Researcher: The target is probable glutathione S-transferase GSTU1 from Zingiberales, and the binder is an 89-residue miniprotein.

Target sequence: MAEGENKGLVLLDFWVSPFGQRCRIALAEKGVEYEYREENLRDKSPLLLKSNPVHKKIPVLIDHGMPVCESLNIVQYIDEKWPDRAPLLPADPYARAQARFWADLVEKKMYESGTKLWKLKGEAQEEAKKEFIEILKLLEGELGDKKYFGGETFGLVDIALVPFTAWFYSYEACANLSTEKETPKLVPWAKRCRERESVSKSLPDPLKVYEFVCFLKKVYGIE

Starting binder sequence: SNDEEFNAMTLDELFNRMMNAANDVAKMLMPWKKGDKKEQKKIKKEHKDFRKALKKAYKANKGKSKKEQLKAMRKMQRKMVDIFLPDPQ

In silico complex, binder last:
Amino acid sequence: MAEGENKGLVLLDFWVSPFGQRCRIALAEKGVEYEYREENLRDKSPLLLKSNPVHKKIPVLIDHGMPVCESLNIVQYIDEKWPDRAPLLPADPYARAQARFWADLVEKKMYESGTKLWKLKGEAQEEAKKEFIEILKLLEGELGDKKYFGGETFGLVDIALVPFTAWFYSYEACANLSTEKETPKLVPWAKRCRERESVSKSLPDPLKVYEFVCFLKKVYGIE
Amino acid sequence: SNDEEFNAMTLDELFNRMMNAANDVAKMLMPWKKGDKKEQKKIKKEHKDFRKALKKAYKANKGKSKKEQLKAMRKMQRKMVDIFLPDPQ
């Protein structure tokens, strides 16, 4: 790459995306400077299409012109590139495997199950509500009495999950459920995470997320 | 299911619901794109074009069967999704 304006890091992102928020949190935990670029998902940039031609999705971290795609892959790339700053994975191989297992569960289940809560109605929505609560209860069980999913340290599983807490108000409002009632240990965990500057600066206002969900419901003809 | 509510609506009800939704969606998009005159102009054009297409589909289907009316309105619903916002993931 010729000498240019982007010698360091560029993050292609979308403000409300929990996946992009994971990357912002990880970079902030490492104290790494980067250029944030907000994508218009209605008119994706040529840079995004070039950098992630397979999926054409944000987030994408462009490291000195070399793109890294998929949010949890990006978080782990960040952890490996700056290993001496706020490690996001434990050293013990079993503990690392467990962290990756639970982060993978979040990746496979959380967005899909949460989406059903605002997108579906009636009996299908009630079924989605039960599924969502079951997933949260599995995560609450893994959290147990720990400060963070990584124990005393904030790590990969916390980063994978905490962006979705900004969507909880929307899920609760749309599907008539209470995460506090169903998974009470996740409430103080989410609060502890939000006390971290990396999280508080990266997560959107839940009411702005709700405004966005209301927009989505109108576009999809749900309301 | 989700389809039962849609299938129960008359052509007039579906038309009015989609027209109102398109107006609301365009209104909600404008503040999010403040300072981007090109995007705002695009949104205004897309909104106008969708309203015209919806009116045309409505008029063309007033005398048709319920099944044909639903098919036409589902096509318009898919167009609204395609035009205004894909899934944010």

Structures and binding changes alike are computed, not measured: a model predicts each interface and scores it. The first variant carries two mutations, Phe15Tyr in helix 2 and Leu85Phe in the loop after helix 4. What do the old residues touch?

Modeller: Binder Phe15 has no steady contact with the target. Binder Leu85 lies against the target's Phe215 and Leu216. The variant is computed to be favorable, so both mutations carry forward and it becomes the incumbent. Tyr15 still touches nothing steadily, while Phe85 now also reaches the target's Phe14 and Phe212. A larger aromatic side chain probably suits this greasy, phenylalanine-rich patch, though no variant separates the two mutations.

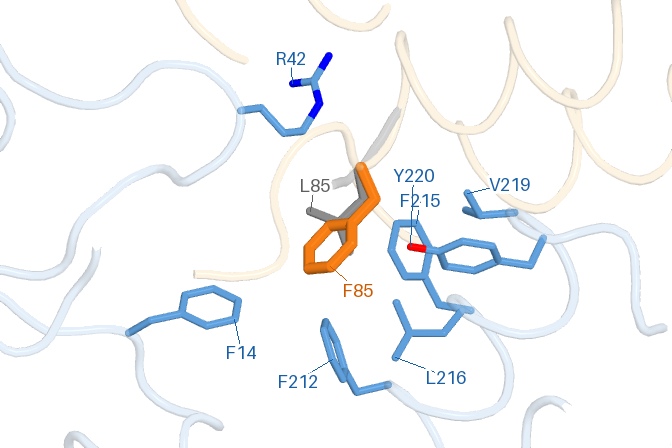
Close-up of Leu85Phe, with the old side chain gray, the new one orange and the target's Phe14, Arg42, Phe212, Phe215, Leu216, Val219 and Tyr220 blue. Only one of the repeated predictions is pictured each time, with dashes for its possible hydrogen bonds; only those that persist from model to model count as bonds in the text.

Researcher: Next is Glu46Gln, in helix 3. What does the glutamate do in the incumbent, and how does the variant fare?

Modeller: Binder Glu46 forms a salt bridge with the target's Arg42. With glutamine there, the design is less likely to bind, by the model, and the incumbent stays. Gln46 still hydrogen-bonds to Arg42, but it has no negative charge to set against the arginine's positive one, which is the likely reason for the loss.

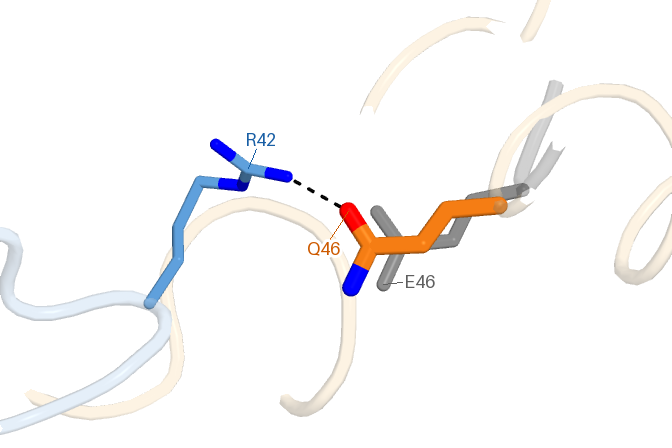
Close-up of Glu46Gln beside the target's Arg42.

Researcher: The next variant pairs Gln77Pro, in helix 4, with Gln89Tyr, at the very end of the chain.

Modeller: In the incumbent, the side chain of binder Gln77 hydrogen-bonds to the backbone of the target's Val219, and binder Gln89 touches the target's Phe19 and Lys57. This variant is computed to be strongly unfavorable, and the incumbent is kept. The model no longer settles on a way for the binder to dock, so there are no new contacts to read. Proline commonly disrupts a helix and cannot replace glutamine's hydrogen bond, but the pair alone does not show which mutation is to blame.

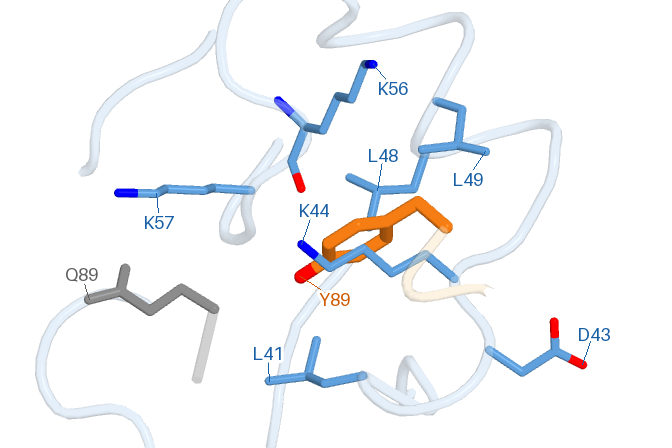
Close-up of Gln89Tyr, the variant laid onto the earlier design's pose, with the target's Leu41, Asp43, Lys44, Leu48, Leu49, Lys56 and Lys57.

Researcher: Another pair: Arg17Leu in helix 2 and Glu39Gly in helix 3. What is being replaced?

Modeller: Binder Arg17 hydrogen-bonds through its side chain to the backbone of the target's Gly221, although it also sits near the like-charged Lys121. Binder Glu39 hydrogen-bonds to the target's Asn40 and forms a salt bridge with Arg42. By the model, the variant is far less likely to bind than the incumbent, which remains in place. The predicted docking is too uncertain to give replacement contacts. Both mutations remove polar or charged partners, and the result cannot be divided between them.

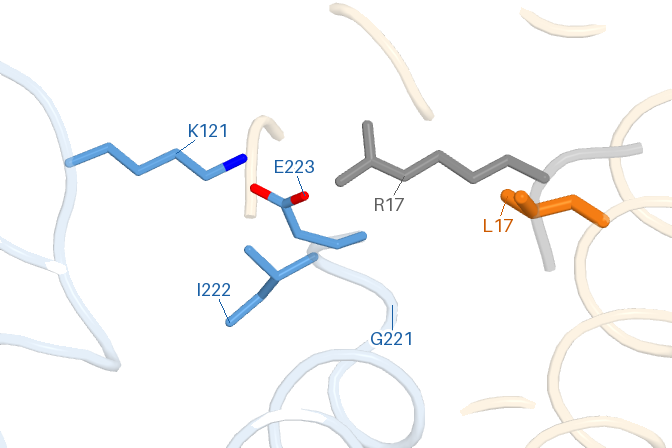
Close-up of Arg17Leu with the target's Lys121, Gly221, Ile222 and Glu223.

Researcher: Now Gln77Pro by itself, with Gln89 left as it is. The old contact is again the hydrogen bond to the backbone of the target's Val219. Does the outcome change?

Modeller: No. The single mutation is also computed to be strongly unfavorable, and the incumbent holds. Once more the model finds no docking it can trust. So proline at 77 is enough on its own to produce a large predicted loss, plausibly because it disturbs helix 4 as well as removing the glutamine side chain. What Tyr89 does remains unknown.

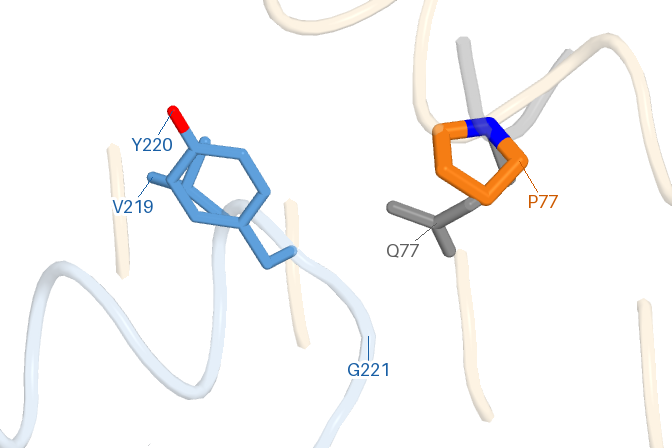
Close-up of Gln77Pro, the variant laid onto the earlier design's pose, with the target's Val219, Tyr220 and Gly221.

Researcher: Glu5Gln is next, in helix 1. The glutamate pairs with a lysine on the target, doesn't it?

Modeller: Yes, binder Glu5 forms a salt bridge with the target's Lys121. Replacing it leaves the predicted binding essentially unchanged, and the incumbent is retained. Gln5 has no steady contact with the target. Binder Arg17 also no longer sits close to Lys121, so losing an attraction may be offset by losing a repulsion between like charges.

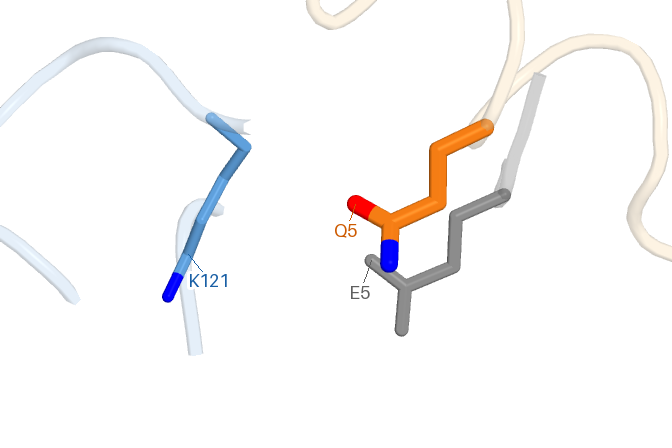
Close-up of Glu5Gln beside the target's Lys121.

Researcher: Then Pro86Ile, in the loop after helix 4, next to Phe85.

Modeller: In the incumbent, binder Pro86 rests against the target's Arg42. The isoleucine variant is computed to be favorable and takes over as the incumbent. Ile86 keeps Arg42 and adds the target's Phe14, Phe212 and Phe215. Nearby, binder Met80 meets Val219, Phe85 trades Phe14 for Tyr220, and the backbone of Pro88 hydrogen-bonds to Ser17. Some contacts disappear: Asn2 loses its hydrogen bond to the backbone of Lys121, and Phe84 its backbone hydrogen bond to Arg42. The gain probably comes from a bulkier nonpolar side chain among the target's phenylalanines.

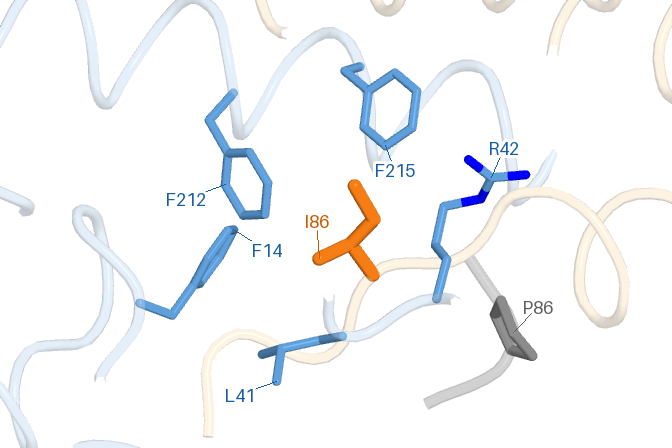
Close-up of Pro86Ile, the old binder laid onto the new pose, with the target's Phe14, Leu41, Arg42, Phe212 and Phe215.

Researcher: What about Val25Thr, in the middle of helix 2?

Modeller: Binder Val25 lies against the target's Phe215, Lys218 and Val219. The threonine variant is less likely to bind, by the model, so the incumbent stays. Thr25 touches the same target residues, but binder Met80 loses its contact with Val219. The side chains are similar in size, so threonine's greater polarity is the likelier problem beside Phe215 and Val219.

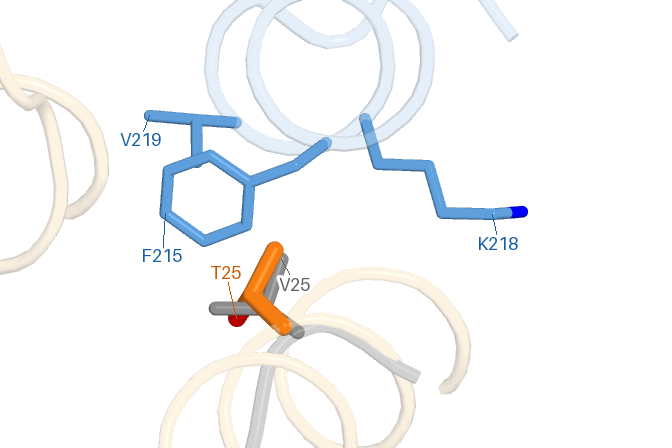
Close-up of Val25Thr with the target's Phe215, Lys218 and Val219.

Researcher: And Glu39Met, back in helix 3? That glutamate has the hydrogen bond to the target's Asn40 and the salt bridge with Arg42.

Modeller: This one is computed to be unfavorable, and the incumbent is unchanged. Met39 leans on the target's Asn40 and Asp43 instead, and binder Met28 loses its contact with Cys214. The likely reason is charge: methionine has none to pair with Arg42.

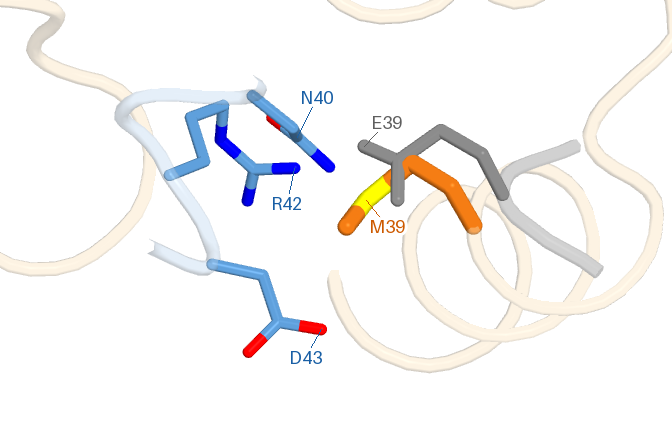
Close-up of Glu39Met with the target's Asn40, Arg42 and Asp43.

Researcher: The next variant combines Val25Asp in helix 2 with Ile86Leu in the loop after helix 4.

Modeller: Binder Val25 touches the target's Phe215, Lys218 and Val219, while Ile86 touches Phe14, Arg42, Phe212 and Phe215. Together the mutations make the design much less likely to bind, by the model, and the incumbent remains. No reliable docking emerges, so the new contacts are unknown. A charged aspartate is expected to sit poorly against Phe215 and Val219, but the share owed to Leu86 cannot be told.

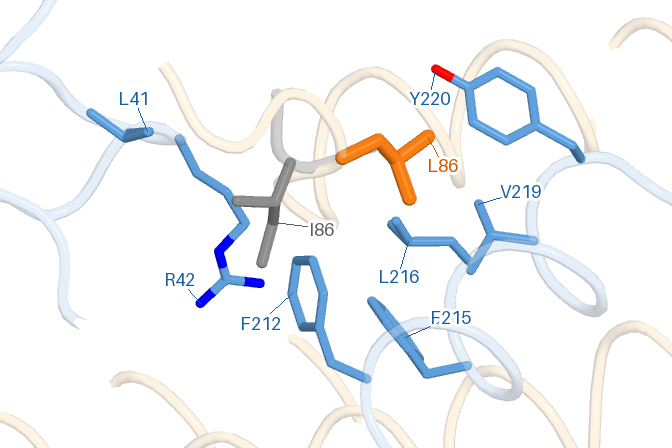
Close-up of Ile86Leu with the target's Leu41, Arg42, Phe212, Phe215, Leu216, Val219 and Tyr220.

Researcher: Next come Asn2Trp, near the start of the chain, and Ile83Gln, in helix 4.

Modeller: Binder Asn2 hydrogen-bonds to the backbone of the target's Lys119 and rests against Lys121. Ile83 contributes a hydrogen bond from its own backbone to Arg42. The variant comes out level with the incumbent, which is kept. Trp2 holds both earlier contacts and adds Ile222, and Gln83 keeps the backbone hydrogen bond. Arg17 moves out of Lys121's reach. The contacts do not explain why the added tryptophan surface brings no predicted gain.

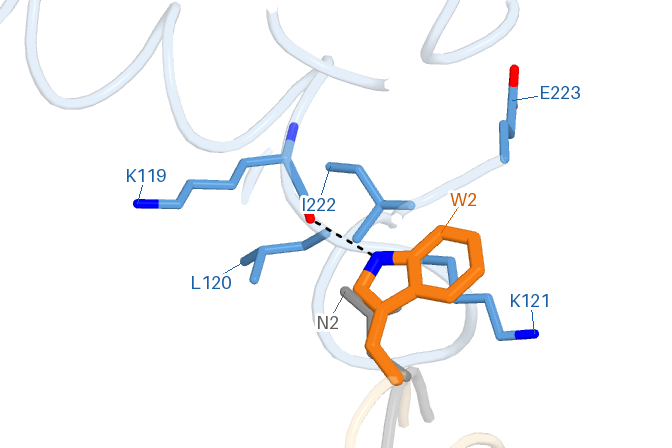
Close-up of Asn2Trp with the target's Lys119, Leu120, Lys121, Ile222 and Glu223.

Researcher: Now Glu5Arg in helix 1 together with Phe84Leu in helix 4.

Modeller: Binder Glu5 forms the salt bridge with the target's Lys121, and Phe84 lies against Val219. The pair is computed to be strongly unfavorable, leaving the incumbent in place. Again the model offers no dependable docking. Arg5 would bring a positive charge toward Lys121, a plausible source of repulsion, whereas the neutral Gln5 makes little difference. Even so, Phe84Leu could be responsible for some or all of the loss.

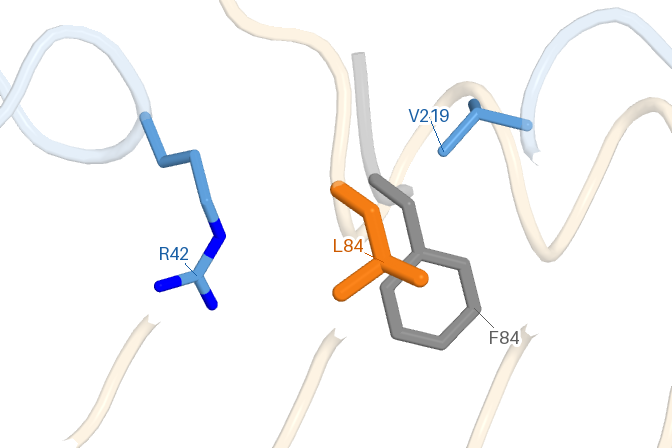
Close-up of Phe84Leu with the target's Arg42 and Val219.

Researcher: Ile83Thr, alone, in helix 4?

Modeller: Binder Ile83 meets the target through its backbone hydrogen bond to Arg42. The threonine variant is predicted to bind about as well as the incumbent, which stays. Thr83 makes only marginal contact with Arg42. The contacts do not show why the weakened link costs nothing.

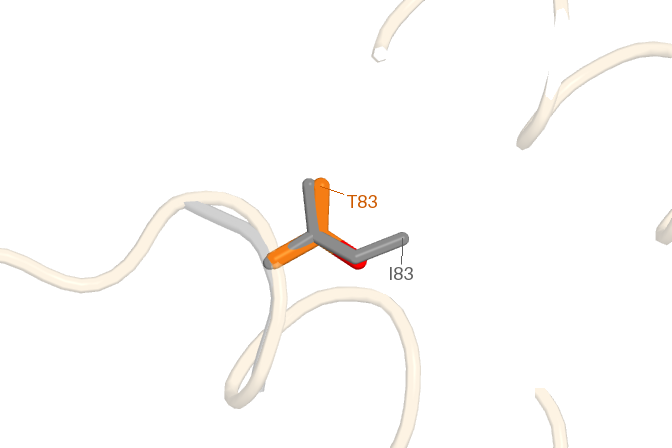
Close-up of Ile83Thr, with no target residue close enough to be drawn.

Researcher: Then a pair facing the target from two helices: Leu29Thr in helix 2 and Met80Ile in helix 4.

Modeller: Binder Leu29 lies against the target's Phe215, and Met80 against Val219. By the model, this variant is far less likely to bind, and the incumbent survives. Thr29 has only a faint contact with Phe215, while Ile80 keeps Val219. Binder Met28 swaps Cys214 for Lys218. Losing nonpolar surface at 29 fits the result, but the mutations are not tested separately.

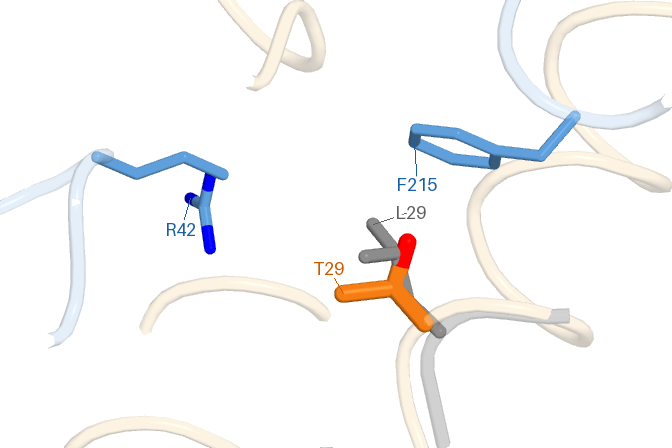
Close-up of Leu29Thr with the target's Arg42 and Phe215.

Researcher: And Pro31Arg, toward the end of helix 2?

Modeller: Binder Pro31 has no steady contact with the target. The arginine variant is computed to be favorable and becomes the incumbent. Arg31 forms a salt bridge with the target's Glu211. Binder Ala21 gains contact with Lys218, and Met28 exchanges Cys214 for Glu211. The simplest inference is that a positive charge finds an unused negative partner.

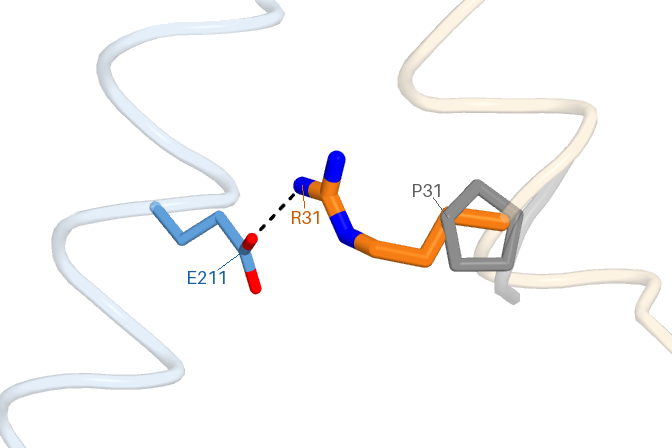
Close-up of Pro31Arg beside the target's Glu211.

Researcher: Which design is the overall best?

Modeller: The Pro31Arg variant, which also carries Phe15Tyr, Leu85Phe and Pro86Ile. By the model, it is far more likely to bind than the starting design, though whether it really binds is unknown.

Final binder sequence: SNDEEFNAMTLDELYNRMMNAANDVAKMLMRWKKGDKKEQKKIKKEHKDFRKALKKAYKANKGKSKKEQLKAMRKMQRKMVDIFFIDPQ

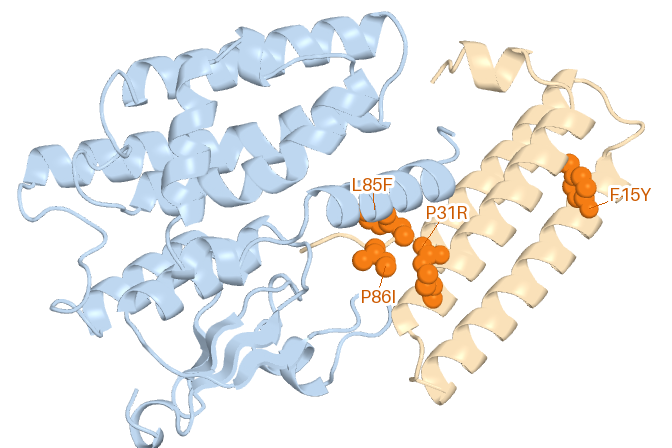
The whole final complex, target pale blue and binder pale orange, with the side chains that differ from the start as orange spheres.

Researcher: So what does this target want from a binder?

Modeller: The predictions favor a nonpolar center framed by matched charges. At the center, the target's Phe14, Phe212, Phe215 and Val219 meet binder positions 25, 29, 80, 85 and 86. Valine is preferred over threonine at 25, and isoleucine over proline at 86. Phenylalanine at 85 looks helpful, though it arrives with Tyr15. Leucine at 29 looks worth keeping, but its replacement is tested only alongside Met80Ile.

Around that center, the predictions favor glutamate at 39 and 46, facing the target's Arg42, and arginine at 31, facing Glu211. Neutral replacements at 39 and 46 lose ground, even when they keep some contact. Glutamine at 77 should stay, and proline there is the clearest thing to avoid.

Other positions are more forgiving. Glutamine is tolerated at 5 and threonine at 83, while tryptophan at 2 together with glutamine at 83 changes little. Arg17Leu, Phe84Leu, Glu5Arg, Ile86Leu and Gln89Tyr appear only in losing pairs, so their separate effects remain open.